Side-chain replacements in a minibinder against a MutS-like domain

The site posed a problem of mixed chemistry. It offered greasy side chains on a helix and neighboring strands, charged groups among them, and a loop rich in aromatic residues. A binder had to cover the nonpolar surface without burying polar groups that had no partner. The target was a DNA mismatch repair protein MutS-like N-terminal domain-containing protein from Strongyloidea, possibly a single domain of it. All structures and outcomes here were computed, and none came from an assay.

The target sequence was: MESADESLLRALRTKAAGTVAIFDKGDYFACYGNDAVLLATEVFMSDVCLKTVTIKGELLQYLTMNNGQYQRTVRELLMFMRYRIELYALEREEWTLKAKVRAFFIWDAPSSRAPSV

The starting binder, a helical protein of 75 residues, was: QQFATAFESLKSFFKYHKKRQKKKKKTKKQEDLFDALDNFFDNFEERQEQGESAEALEAAFRQFYDIFFEVYLDA

In silico complex, binder last:
Amino acid sequence: MESADESLLRALRTKAAGTVAIFDKGDYFACYGNDAVLLATEVFMSDVCLKTVTIKGELLQYLTMNNGQYQRTVRELLMFMRYRIELYALEREEWTLKAKVRAFFIWDAPSSRAPSV
Amino acid sequence: QQFATAFESLKSFFKYHKKRQKKKKKTKKQEDLFDALDNFFDNFEERQEQGESAEALEAAFRQFYDIFFEVYLDA
């Protein structure tokens, strides 16, 4: 049986570049590794929120977000930084992908966009 | 096309957060906005099938996108 920690590390390892993985902890949200550093730097503009955790022997930076911070993060990532978001929730002791949101520039400028006449 | 895929991903994302918010007390404003988003997604699919112009659909989508973030930020 794969542990929650193993599934978390797998999600981080396998995601495509330009994707931020966010983990729904119920009362708060968390990000790990390079995603956490990205959010600290580009969204919160401070490294004070960065903490460290050891998961299966790996040392990872991470941060946590309340609902307000999460909402700000989602808005920044999708509308201004044009990242993709993968949202995970814990089901049966495994982090499961629950939602995936694509970058807004695809929505904002579809390939068949025509000028207004 | 890519626009249709982006629409479906946003719809899926909205439904996750709507379900998540079900356990929490909502303001009347939030409840009305969630209802408006549901109606938008249903109507948008119908308008797409009826062959409305891409320009009209894009304008409608942008308008409801802003409503989505307003509801989200007020949670």
């Amino acid at each position: 049986m794969e542990s929650a920690d193993e599934s978390l590390l797998r999600a981080l390892r396998t995601k495509a570049a330009g994707t931020v993985a966010i983990f729904d902890k119920g009362d708060y949200f968390a990000c790990y590794g390079n995603d956490a550093v990205l959010l600290a730097t580009e969204v919160f503009m401070s490294d004070v929120c960065l903490k460290t955790v050891t998961i299966k022997g790996e040392l990872l930076q991470y941060l946590t977000m309340n609902n307000g911070q999460y909402q700000r993060t989602v808005r920044e990532l999708l509308m201004f930084m044009r990242y993709r978001i993968e949202l995970y929730a814990l089901e049966r002791e495994e982090w499961t992908l629950k939602a995936k949101v694509r970058a807004f520039f695809i929505w904002d400028a579809p390939s068949s966009r025509a000028p207004s006449v | 096309q890519q626009f249709a895929t982006a629409f479906e991903s946003l719809k899926s994302f909205f439904k996750y957060h709507k379900k998540r918010q079900k356990k929490k007390k909502k303001t009347k404003k939030q409840e009305d906005l969630f209802d408006a988003l549901d109606n938008f997604f249903d109507n948008f699919e119908e308008r797409q099938e009826q062959g409305e112009s891409a320009e009209a659909l894009e304008a409608a989508f942008r308008q409801f996108y802003d409503i989505f973030f307003e509801v989200y930020l007020d949670a």

The binder met the target through its first and third helices. Each candidate was made from the incumbent, the best design up to that point, and compared with it.

The first candidate carried Y16S in binder helix 1, where the tyrosine hydrogen-bonded to target D24 and packed against L87 and K98. It ranked lower, and no reliable binding pose emerged. Serine kept a hydroxyl, but probably lacked both the reach to deliver it and the ring to cover the target's strands.

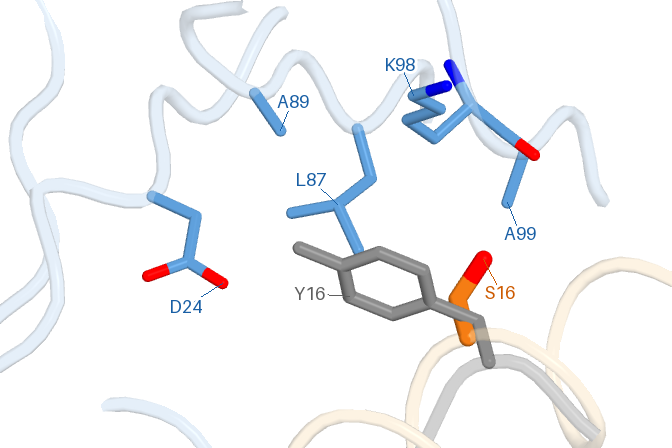
Y16S is shown near target D24, L87 and K98, with the old side chain gray, the new one orange and target residues blue. In every panel, a dashed line is a polar contact in that particular model; some don't hold up in repeat predictions, and the text doesn't count them.

Next came F13V with R62K. Binder F13 lay against target V74 and V101, while R62, in helix 3, packed on W107 and hydrogen-bonded to the D108 backbone. The calculation disfavored the pair and again could not place the binder with confidence. Lost nonpolar bulk or the lost guanidinium group could have been responsible.

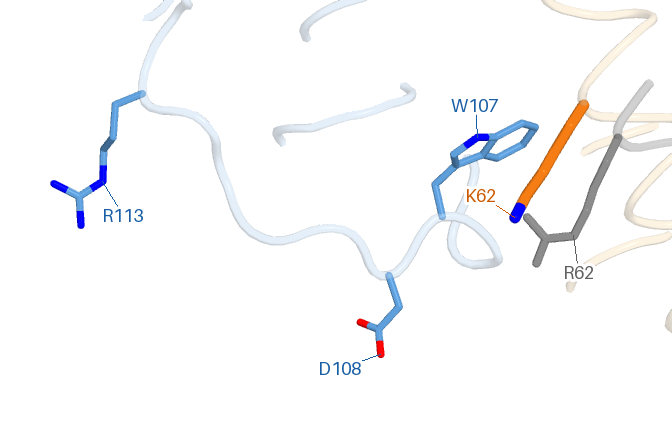
R62K is shown with target W107, D108 and R113.

Candidate 3 combined Y65E and Y72F in helix 3, where the tyrosines rested on target M79 and Q71, respectively. It was superior by the score and became the incumbent. The pose shifted, and E65 lay along target A103 to I106, hydrogen-bonding to the backbone of F104, F105 and I106. F72 stayed on Q71, binder Y16 added packing on D24 and A89, and binder F61 reached F105. A carboxylate is well suited to accept hydrogen bonds from a loop's exposed amides, a plausible source of the gain, although neither replacement was tested alone.

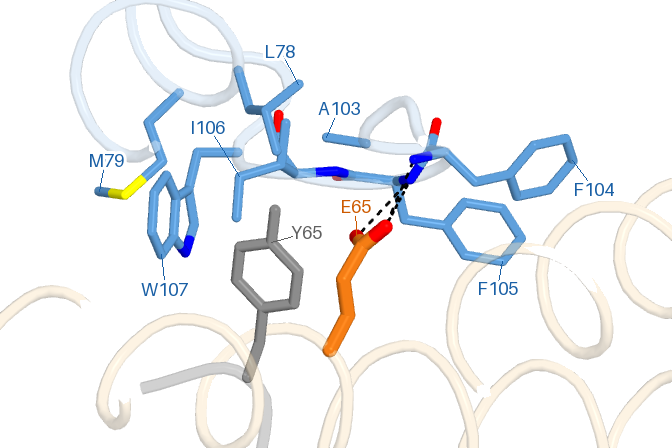
Y65E is shown beside target M79 and the loop from A103 to W107.

Candidate 4 made Q50A, at a helix 2 position with no stable target contact, and F61K, at a ring that packed on target F104 and F105. Together they were predicted to destabilize the complex. A50 remained away from the target, K61 met I106 in an altered pose, and binder Y16 lost its packing on D24 and A89. Replacing a ring with a charge beside the aromatic loop was the likelier cause.

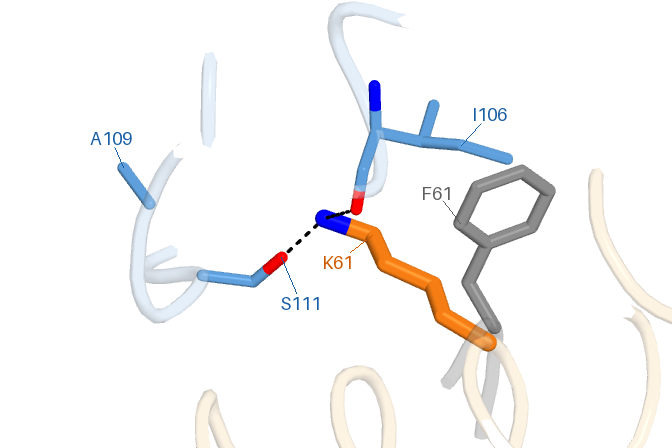
F61K is shown near target I106, A109 and S111, with the old binder laid onto the new pose.

A75L changed the binder's last residue, which only grazed target Q71. This candidate ranked far higher and was carried forward. The leucine itself still made little contact, but binder E70 gained a salt bridge to R75, F72 a backbone hydrogen bond to Q71, and L73 packing on R72. The benefit seemed indirect, perhaps from a better seating of the end of helix 3 against the target helix.

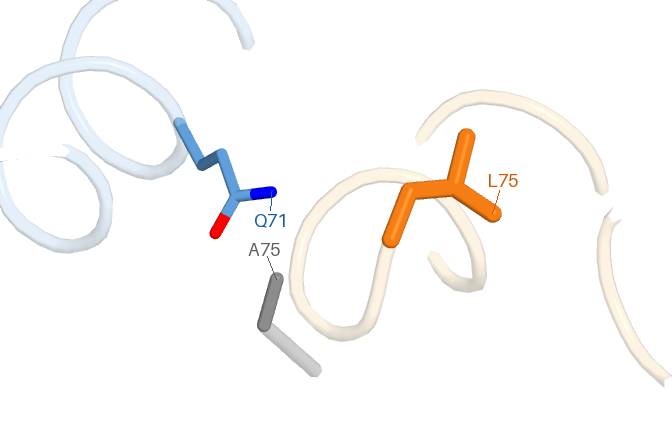
A75L is shown with target Q71, the old binder laid onto the new pose.

S9E altered a helix 1 serine that brushed target K100. The ranking was essentially unchanged, so the incumbent stayed. E9 packed on K100 and formed a salt bridge with R102, but the cost of stripping water from the charges may have offset their attraction.

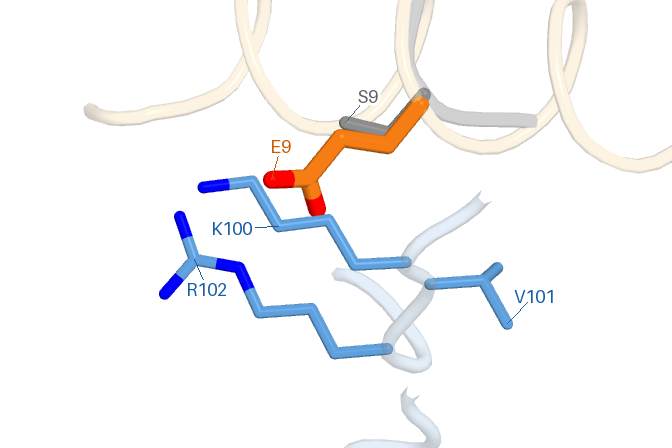
S9E is shown with target K100, V101 and R102.

Candidate 7 introduced E58Q in helix 3, where the glutamate made only glancing contact with target F104. It was computed to be strongly unfavorable. Q58 held no lasting contact, which hardly explained so large an effect. The charge may have mattered in a way the contacts did not reveal.

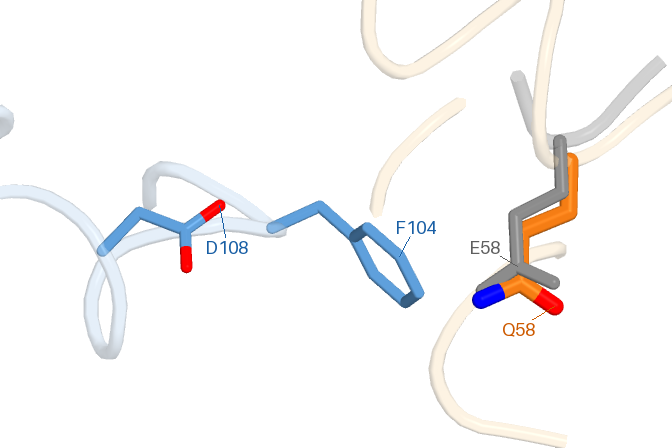
E58Q is shown near target F104 and D108.

A6Y and E70D were then tried together. Binder A6, in helix 1, packed on target F104, and E70 held the salt bridge to R75. The result was far inferior by the score. Y6 touched R102 as well as F104, D70 lost hold of the target, and binder F61, E65 and L73 lost packing on F104, A103 and R72, respectively. The large ring may have crowded the loop, though the missing salt bridge could also have contributed.

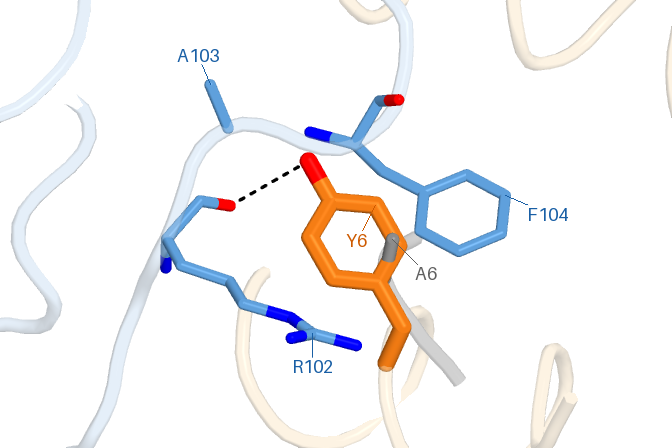
A6Y is shown with target R102, A103 and F104.

Candidate 9 paired E70D, again at the partner of target R75, with D66K, at a helix 3 aspartate that lightly touched M79. It was predicted to stabilize the complex and became the incumbent. This time D70 kept the salt bridge, so aspartate was not inherently too short. K66 packed on W107, which also gained packing from binder R62 and a hydrogen bond from E65, while binder F69 reached A103. Lysine's long, partly nonpolar chain suits an indole ring, but the credit belonged to the two replacements jointly.

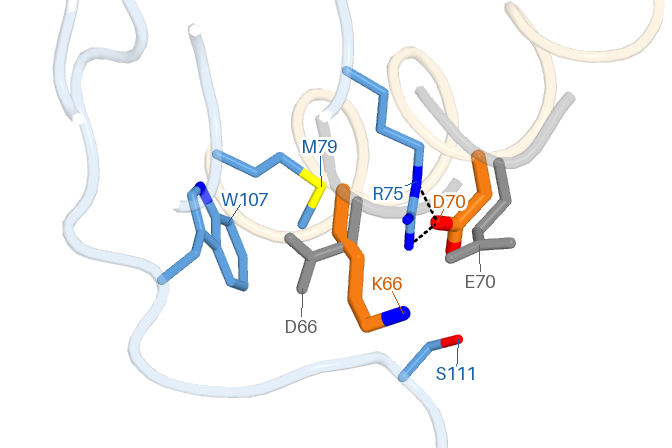
E70D and D66K are shown with target R75, M79 and W107.

The next candidate joined A6Y, at the alanine against target F104, to F69L, at a helix 3 ring that covered L78, M79 and A103. It ranked far lower. Y6 spread across R102 to F105, L69 touched R75, M79 and F104 instead, and binder L73 lost R72. Leucine may have filled the space between target helix and loop less well, but its effect could not be separated from the tyrosine's.

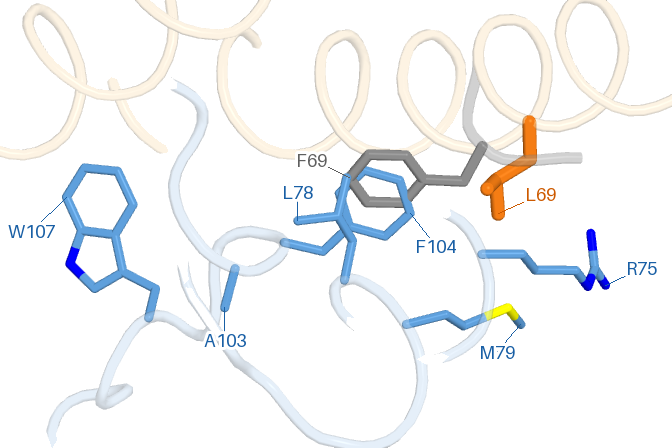
F69L is shown with target R75, L78, M79, A103 and F104.

Candidate 11 combined A6Y with H17Q, whose helix 1 histidine packed on and hydrogen-bonded to target Y70. The calculation strongly disfavored it. Q17 preserved both interactions, whereas Y6 lay on R102 and F104 and binder E65 lost its packing on F105. That pattern suggested a disturbance at the loop, without clearing the glutamine.

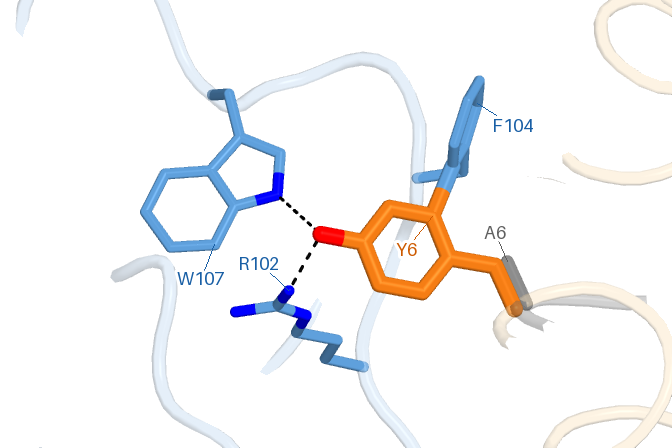
A6Y is shown near target R102, F104 and W107.

In candidate 12, A6Y accompanied R62I, at an arginine that now packed on target F105 and W107. The pair was computed to be highly unfavorable. Y6 gained a hydrogen bond to R102, but I62 reached only F105. Binder E65 lost its hydrogen bond to W107, E58 its packing on F105, and Y16 its packing on A89. The new bond apparently did not repay these losses.

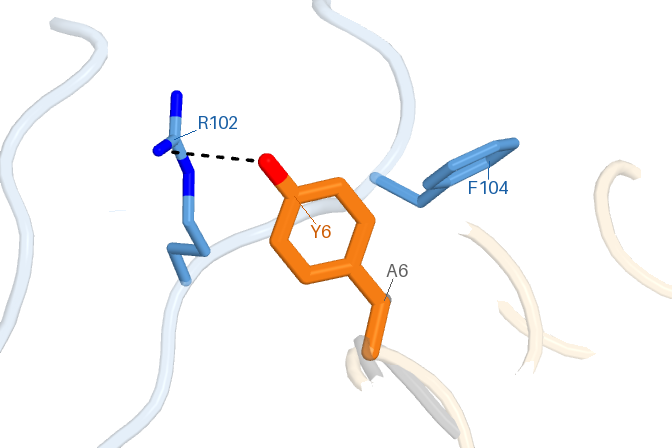
A6Y is shown with target R102 and F104.

Candidate 13 took R62I with S9E, whose serine skimmed target K100 and V101. It scored about level with the incumbent, which was retained. E9 packed on K100 and formed a salt bridge with R84, while I62 traded W107 for F104. Binder E58 moved from F105 to F104, F61 lost F105, and E65 lost its bond to W107. Nonpolar packing by isoleucine may have roughly balanced what was given up.

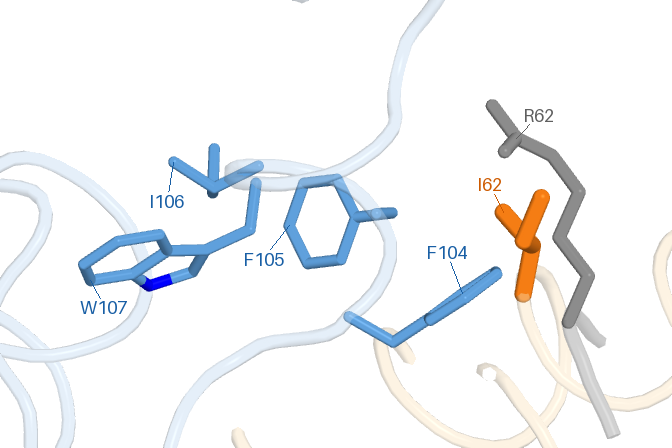
R62I is shown beside target F104, F105, I106 and W107.

R62I was also combined with T5E, at a helix 1 threonine that had no persistent target contact in the incumbent. The calculation found little difference, and neither replacement was kept. E5 found no partner, and I62 again packed on F104 and F105, while binder E58, F61 and E65 lost packing on F105. Isoleucine thus seemed tolerable here, which cast suspicion on A6Y in candidate 12.

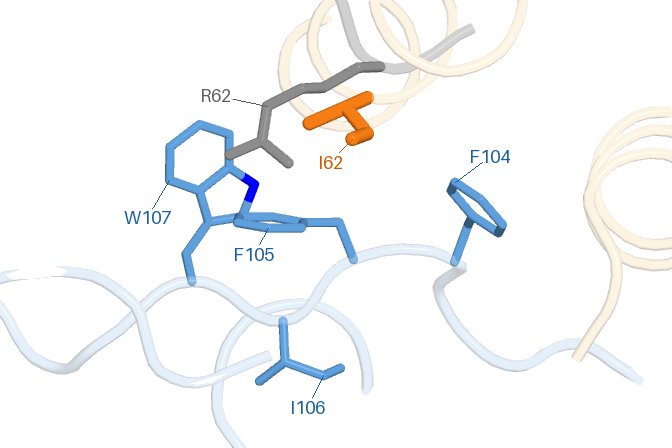
R62I is shown with the target loop from F104 to W107.

Candidate 15 carried A6Y alone, replacing the methyl group against target F104. It was inferior by the score, though less severely than the pairs containing it. Y6 hydrogen-bonded to R102 and packed on R102, A103 and F104, yet binder E65 lost its packing on F105. The ring probably interfered with the fit between the loop and helix 3, despite making more contacts of its own.

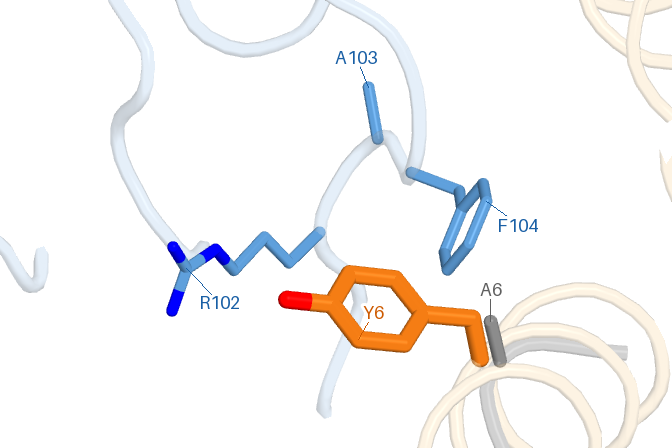
A6Y is shown against target R102, A103 and F104.

Candidate 16 isolated F61K, at the ring lying on target F104 and F105. It was predicted to destabilize the complex greatly. K61 kept only F104, and although binder L10 gained F104, E58 and R62 lost F105 and E65 lost A103. The phenylalanine appeared to support an aromatic cluster on which its neighbors depended.

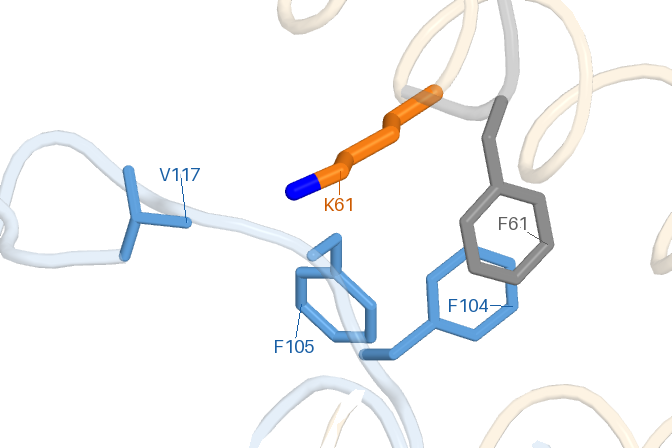
F61K is shown with target F104, F105 and V117.

The best design overall was candidate 9, carrying Y65E, D66K, E70D, Y72F and A75L. It ranked far higher than the start, and its interface was predicted with confidence.

Its sequence was: QQFATAFESLKSFFKYHKKRQKKKKKTKKQEDLFDALDNFFDNFEERQEQGESAEALEAAFRQFEKIFFDVFLDL

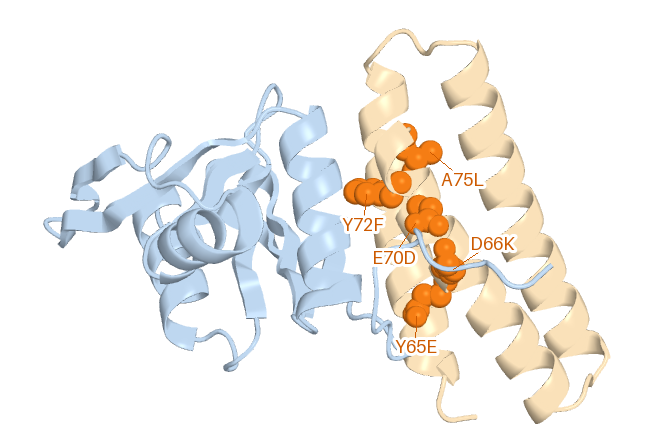
The final complex is shown with the target pale blue, the binder pale orange and the side chains that differ from the start as orange spheres.

Taken together, the predictions favored a binder that held the target's strands, helix and aromatic loop at once. At the strands they favored tyrosine over serine at binder position 16, to reach target D24. Nearby, binder R20 paired with D24, F13 covered V74 and V101, and H17 met Y70, although their individual contributions were not tested. Along the target helix, the preferred design had an acid at binder position 70 facing R75, phenylalanines at 69 and 72, and leucine at 75, the clearest gain from one replacement.

At the loop, the predictions favored phenylalanine at binder position 61 and a small residue at 6 against target F104, along with glutamate at 58 for reasons that remained unclear. Glutamate at 65 for the loop backbone and lysine at 66 for W107 were each favored as part of a pair. Position 62 appeared to accept arginine or isoleucine, and added acids at 5 and 9 brought no evident benefit. The changes to avoid, by these calculations, were tyrosine at 6, serine at 16, glutamine at 58 and lysine at 61.